User: The target is the TIR-like domain-containing Thoeris protein ThsB from Bacillus safensis.

Target sequence: MDASLWEETKLKGENALKNLINEGLKNTSVTVLLIGRETANRKWVLYEIKQSHNRGNGLLGIYIHGIKDQYGNTDFKGPNPFKELYIDKGWYKKYLSELYPTYYWKVSMGYHYLGQWIEEAAQRAGR

Starting minibinder: MAFIDERDGVTIRAEKDPEGVGHMNVTAKRRLTRADRARVAERAIRFILEEGLELLHIRFRRR

Computed backbone of the complex, before any changes:
């Protein structure tokens, strides 16, 4: 495969992914982001956050590093992806971390806490 | 992977797309009660954990 064909194939894949993301956000009320160690480094996660914000959707993040995997192990806390994006106000930058809350996954997280967090995010977005 | 939970006039449908993103549709012909929202949260938690989701989009639709 020559370099031109490889580049064209890559661009088609990226456009297809953008379309999938934007279709998934259409009519979305709330997006729940599960924040792991590498989440803030994922280009397409940041794209989804940006598009969710631009659509006025509800948004919240939940840190999952304290959840035990199948072997009983936890992970290290990752950076907040909402700190990677900002609104340019001209005279200062307003980071998305100032707009959208993050929470830690709790042992007693059940339907009570998550339901409340989802409802609050939807209400803030007018959804 | 997908599930459908139809109960008491509130339908919860969830699926995971090819990129691993979760989509959950909550459809009702009436206003959701506190109990309905608790059921939605429970299903969301189970879906997140069972599929190892990084992102979950939730739609609330009144039909």
């Amino acid at each position: 495969m020559d370099a031109s064909l490889w580049e064209e194939t890559k661009l088609k894949g990226e456009n297809a992914l953008k379309n999938l993301i934007n279709e998934g956000l259409k009519n979305t009320s709330v997006t729940v982001l599960l924040i792991g160690r590498e989440t803030a480094n994922r280009k397409w996660v940041l794209y989804e956050i940006k598009q969710s914000h631009n659509r006025g959707n509800g948004l919240l993040g939940i840190y999952i590093h304290g959840i035990k995997d199948q072997y009983g192990n936890t992970d290290f806390k990752g950076p907040n992806p909402f700190k990677e994006l900002y609104i340019d106000k001209g005279w200062y930058k307003k980071y998305l971390s100032e707009l959208y809350p993050t929470y830690y996954w709790k042992v007693s997280m059940g339907y009570h806490y998550l339901g409340q967090w989802i409802e609050e995010a939807a209400q803030r977005a007018g959804r | 992977m997908a599930f459908i939970d139809e109960r008491d006039g509130v339908t919860i449908r969830a699926e995971k797309d090819p990129e691993g993103v979760g989509h959950m549709n909550v459809t009702a012909k009436r206003r959701l009660t506190r109990a309905d929202r608790a059921r939605v949260a429970e299903r969301a938690i189970r879906f997140i954990l069972e599929e190892g989701l990084e992102l979950l989009h939730i739609r609330f639709r009144r039909r």

Every structure and effect on binding here is predicted by computer, not measured.

Consider leucine in place of binder Ala38, a helix residue with no steady target contact. Does it raise, lower, or preserve binding?

Model: Lowers it, by prediction. Leu38 reaches target Tyr111, but contacts with target Gly110 and Ser29 disappear, so the added bulk may disturb the fit.

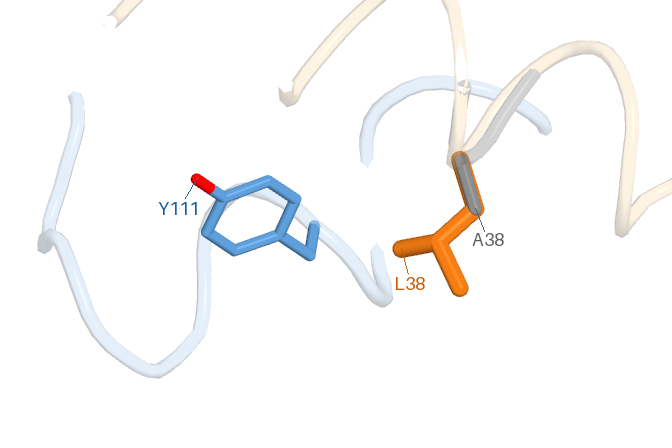
Leucine (new, orange) in place of binder Ala38 (old, gray), with target Tyr111 (blue). Dashes in these pictures mark polar contacts in a single prediction; the text goes by what most predictions agree on, which may be fewer bonds.

User: Binder loop residue Glu19 touches target Leu17. Choose one label for aspartate in its place: beneficial, detrimental, or neutral.

Model: Detrimental, as modelled. Asp19 only grazes target Leu17 and Leu20, probably because it has less reach.

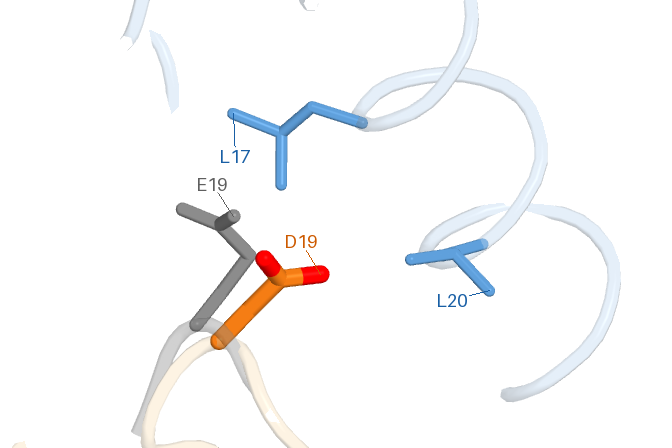
Aspartate in place of Glu19, with target Leu17 and Leu20.

User: Is arginine in place of that same Glu19 harmful or helpful?

Model: Very helpful, the prediction suggests, and this becomes the running best. Arg19 lies against target Leu17 and Leu20 and forms a salt bridge with target Glu48. A long, positively charged side chain seems to suit both the leucines and the acid.

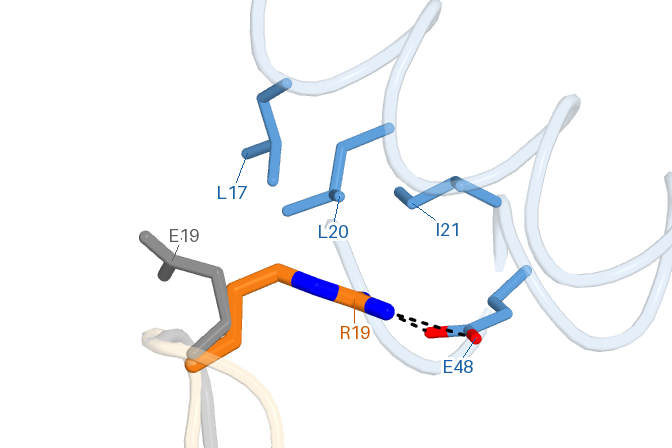
Arginine in place of Glu19, with target Leu17, Leu20, Ile21 and Glu48.

User: I might order a variant with leucine in place of Asp17, isoleucine of Val21, valine of Leu49 and glycine of Leu56. Asp17 has no steady contact, Val21 grazes target Glu48, Leu49 touches target Trp105, and Leu56 pairs backbones with target Val32. Better or worse?

Model: Far worse; predicted binding drops. No reliable bound arrangement emerges, and no single mutation can be blamed.

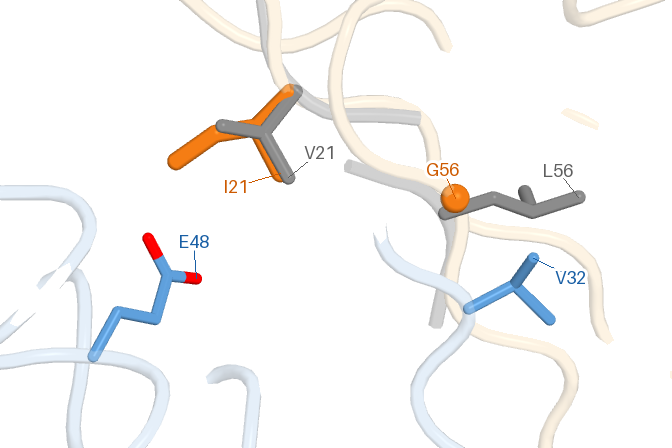
Glycine and isoleucine in place of Leu56 and Val21, overlaid on the earlier pose with target Val32 and Glu48.

User: Binder strand residue Phe60 touches target Ile118, and its backbone hydrogen-bonds to target Ser29. Does methionine in its place grip more tightly?

Model: Seemingly not; the modelled grip loosens. Met60 keeps the hydrogen bond but loses Ile118, suggesting that a ring fits better.

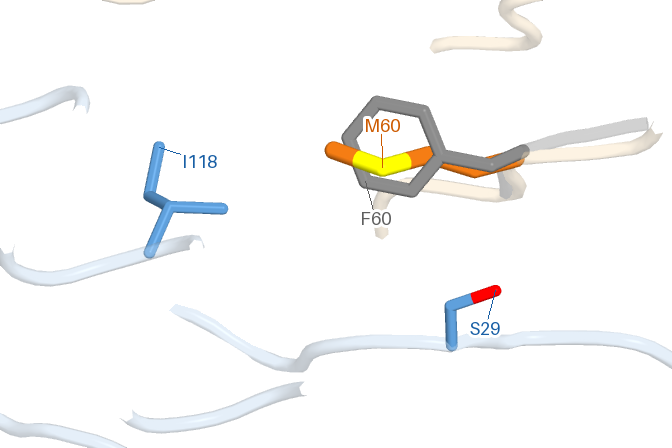
Methionine in place of Phe60, with target Ser29 and Ile118.

User: Consider glutamate in place of Leu55, on the same strand, against target Leu33 and Glu48. Does binding rise, fall, or hold?

Model: Predicted binding falls sharply. Glu55 forms a salt bridge with target Arg42, but the binder shifts, its strand pairing changes, and its Arg19 loses Glu48. An acid probably suits neither of the leucine's neighbors, one oily and one acidic.

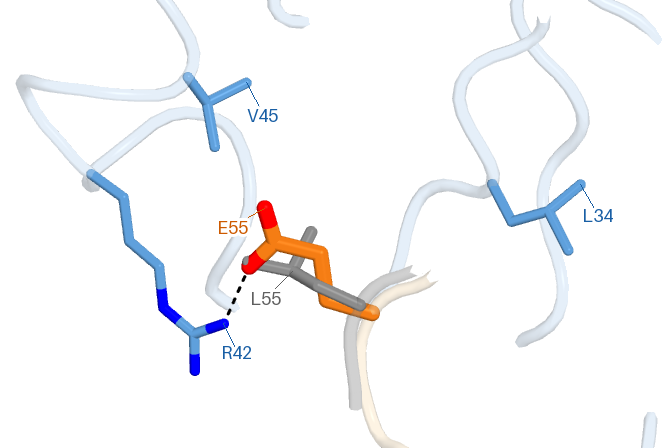
Glutamate in place of Leu55, overlaid on the new pose with target Leu34, Arg42 and Val45.

User: How would you label asparagine in place of Arg19, which touches target Leu17, Leu20 and Glu48?

Model: Strongly detrimental, by prediction. Asn19 merely brushes the leucines and lacks the salt bridge, again pointing to length and charge.

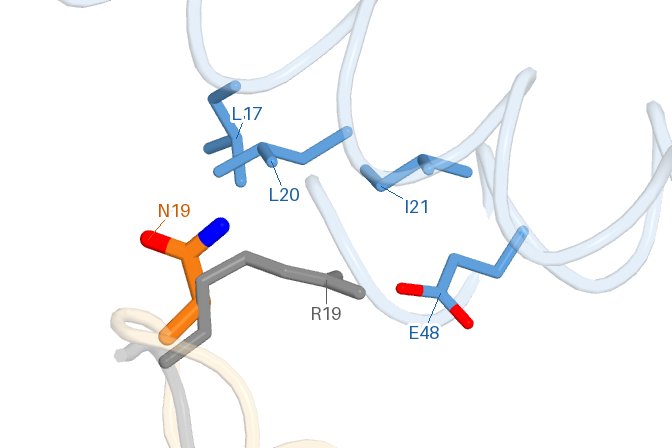
Asparagine in place of Arg19, with target Leu17, Leu20, Ile21 and Glu48.

User: Binder helix residue Ala41 touches target Tyr111. Is threonine in its place harmful or helpful?

Model: Harmful, as modelled. Thr41 trades Tyr111 for target Leu114 and Gly115, while binder Ile48 loses target Trp105. The branched side chain may nudge the helix.

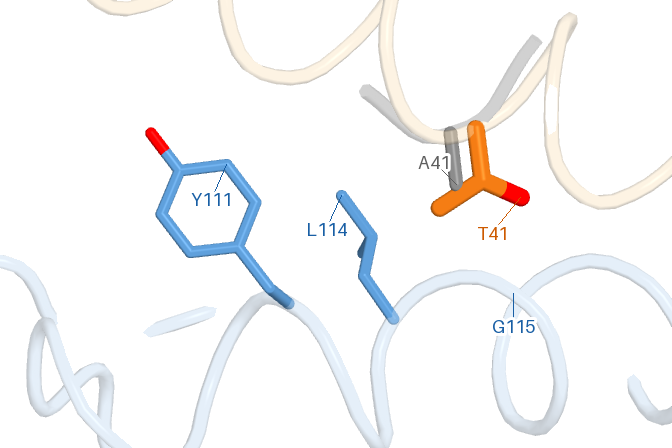
Threonine in place of Ala41, with target Tyr111, Leu114 and Gly115.

User: Suppose I order tyrosine in place of Phe60, beside target Ser29 and Ile118. Better or worse than the running best?

Model: Better; predicted binding improves, and the mutation is kept. Tyr60 retains the backbone bond and Ile118 contact and also rests against Ser29, perhaps giving a snugger fit.

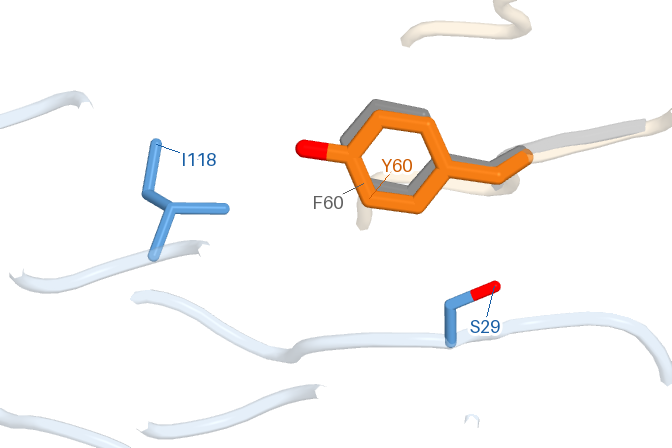
Tyrosine in place of Phe60, with target Ser29 and Ile118.

User: Binder helix residue Leu49 now touches target Ile67 and Trp105. Does glutamate in its place hold on more tightly?

Model: Seemingly not; the computed grip loosens greatly. Glu49 keeps Trp105 but loses Ile67, and a charge is probably costly on this hydrophobic patch.

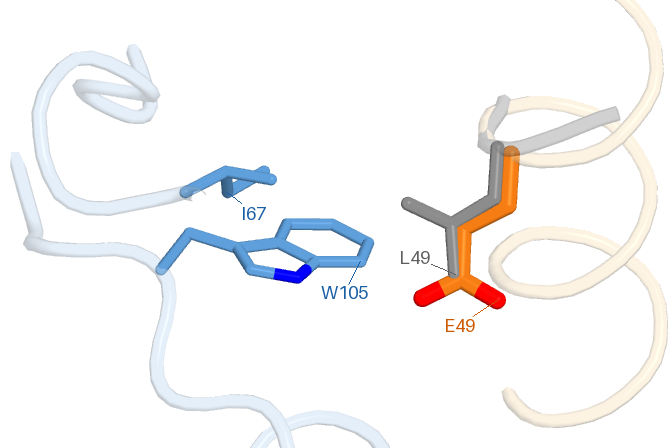
Glutamate in place of Leu49, with target Ile67 and Trp105.

User: Consider tyrosine in place of Ile58, which touches target Ile118 and pairs backbones with target Ser29 and Val30. Does it raise, lower, or preserve binding?

Model: Lowers it greatly, by prediction. Tyr58 keeps those contacts and also presses against Val30, but binder Tyr60 loses Ser29. The ring may be too bulky here.

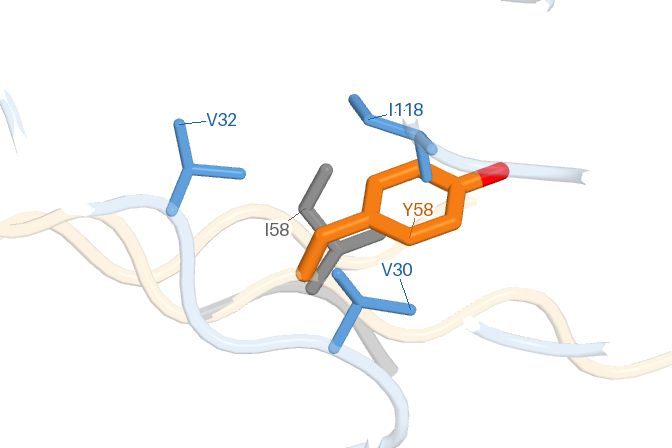
Tyrosine in place of Ile58, with target Val30, Val32 and Ile118.

User: Binder strand residue His23 touches target Gly24. Is tyrosine in its place beneficial, detrimental, or neutral?

Model: Neutral in the prediction, so histidine stays. Tyr23 also touches Gly24, so either ring seems to serve.

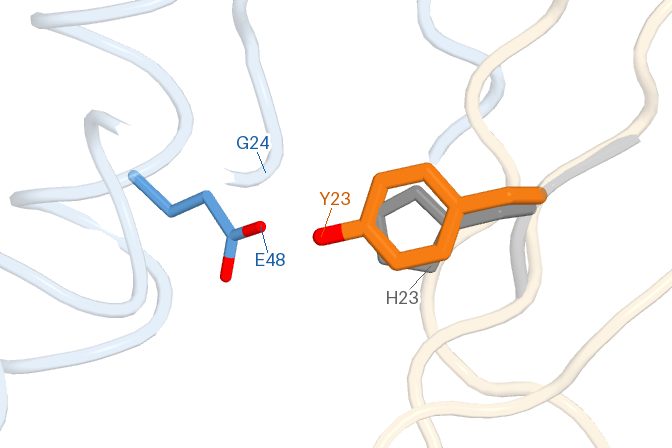
Tyrosine in place of His23, with target Gly24 and Glu48.

User: Is isoleucine in place of Leu49, against target Ile67 and Trp105, harmful or helpful?

Model: Harmful, the prediction suggests. Ile49 makes no steady target contact, so shape apparently matters as well as hydrophobicity.

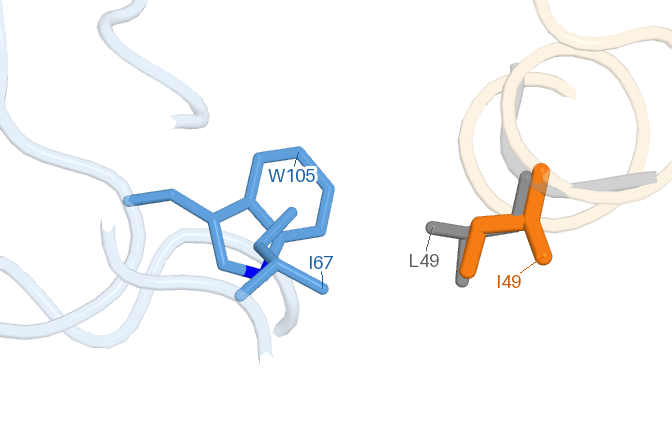
Isoleucine in place of Leu49, with target Ile67 and Trp105.

User: I'm weighing serine in place of Ile58, which meets target Ser29, Val30 and Ile118. Better or worse?

Model: Far worse; expected binding drops. Ser58 keeps the backbone bonds but loses Ile118, and binder Ile48 and Leu49 lose target Trp105. The strand likely needs a hydrophobic anchor here.

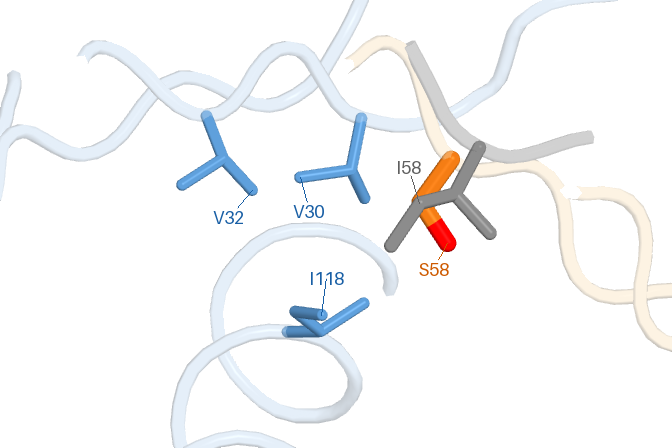
Serine in place of Ile58, with target Val30, Val32 and Ile118.

User: This step puts tyrosine in place of His23, lysine of Arg37, valine of Glu54 and asparagine of His57. His23 touches target Gly24, while Arg37 and Glu54 form salt bridges with target Glu119 and Arg42, respectively. His57 lies against target Leu25, Thr28, Thr31 and Glu48, hydrogen-bonding to the last two. Is the grip tighter?

Model: Seemingly yes, as modelled, and all four mutations are carried forward. Tyr23 adds target Met1 and a hydrogen bond to Glu48. Lys37 keeps its salt bridge and adds target Tyr111. Val54 loses Arg42 but still pairs backbones with target Leu34, and Asn57 keeps only the hydrogen bonds. The gains may outweigh the losses, but no one mutation earns the credit, and Tyr23 alone is neutral.

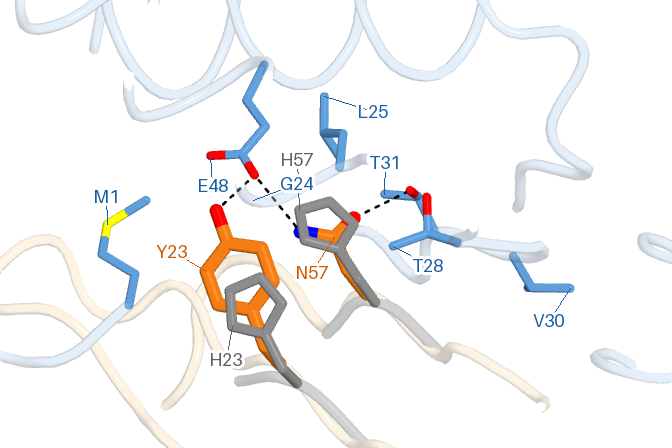
Asparagine and tyrosine in place of His57 and His23, with target Met1, Gly24, Thr31 and Glu48.

User: Binder Arg19 now touches target Trp6 and Ile21, hydrogen-bonds with target Arg42 and Trp44, and still bridges to Glu48. Consider methionine in its place. Does binding rise, fall, or hold?

Model: Predicted binding falls sharply. The binder shifts, and Met19 touches target Leu17 and Trp44 without those polar bonds. Length without charge appears insufficient.

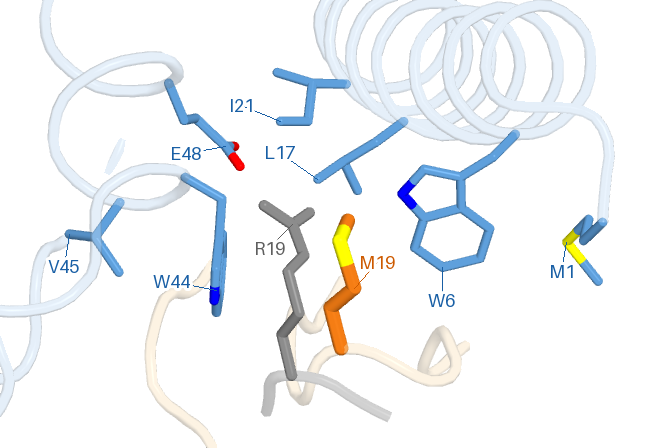
Methionine in place of Arg19, with target Trp6, Leu17, Ile21, Trp44 and Glu48.

User: Choose a label for methionine in place of Asp17, serine of Ile45, valine of Leu55 and isoleucine of Arg59. Asp17 touches target Met1 and sits near the like-charged Glu48. Ile45 contacts target Trp105, Met109, Gly110 and Leu114; Leu55 contacts target Leu33, Val45, Glu48 and Ile49. Arg59 touches target Asn27 and Thr28 and hydrogen-bonds to the target backbone at Gly24 and Lys26.

Model: Detrimental, by prediction. Met17 has no steady contact, Ser45 only skims the target, Val55 touches target Leu33 and Trp44, and Ile59 loses the hydrogen bonds. Binder Arg19 also loses its salt bridge. Any of these changes could contribute.

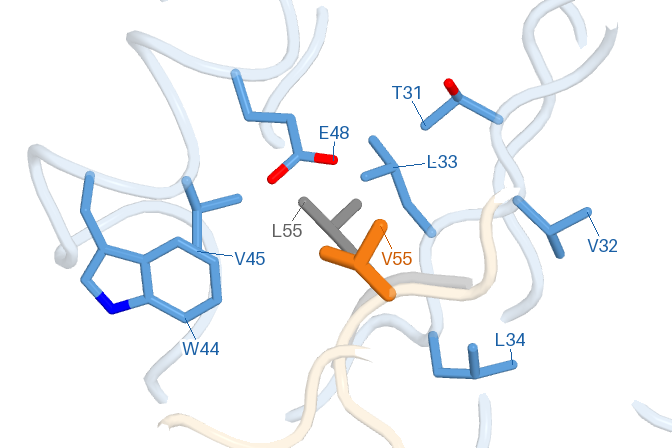
Valine in place of Leu55, with target Leu33, Trp44, Val45 and Glu48.

User: Which design is best overall, and what does this target want?

Model: The best carries Arg19, Tyr23, Lys37, Val54, Asn57 and Tyr60, and is predicted to bind far better than the start.

Final sequence: MAFIDERDGVTIRAEKDPRGVGYMNVTAKRRLTRADKARVAERAIRFILEEGLVLLNIRYRRR

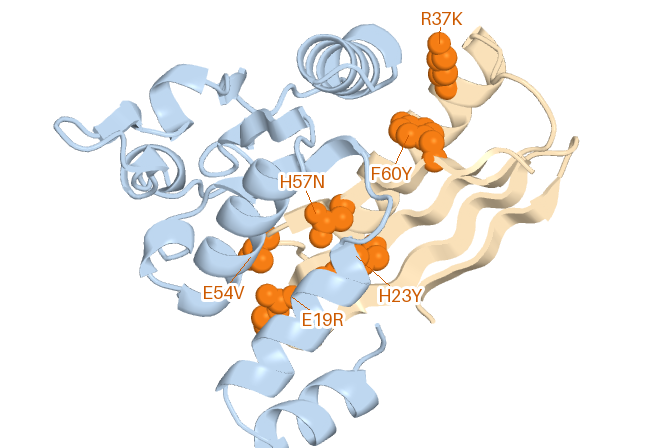
The final complex, with the target pale blue, the binder pale orange and mutated side chains as orange spheres.

The predictions favor a binder strand, around positions 54 to 58, that pairs with the target backbone from Ser29 to Leu34. It does best with hydrophobic Leu55 against target Leu33, medium-sized Ile58 against target Ile118, and an aromatic ring at 60, preferably tyrosine. On the binder helix, Ile45, Ile48 and Leu49 cover the patch around target Trp105. Binder loop position 19 favors arginine, whose positive charge reaches target Glu48.

They disfavor acids at binder positions 49 and 55, isoleucine at 49, serine or tyrosine at 58, short or uncharged residues at 19, and the larger replacements tried for Ala38 and Ala41.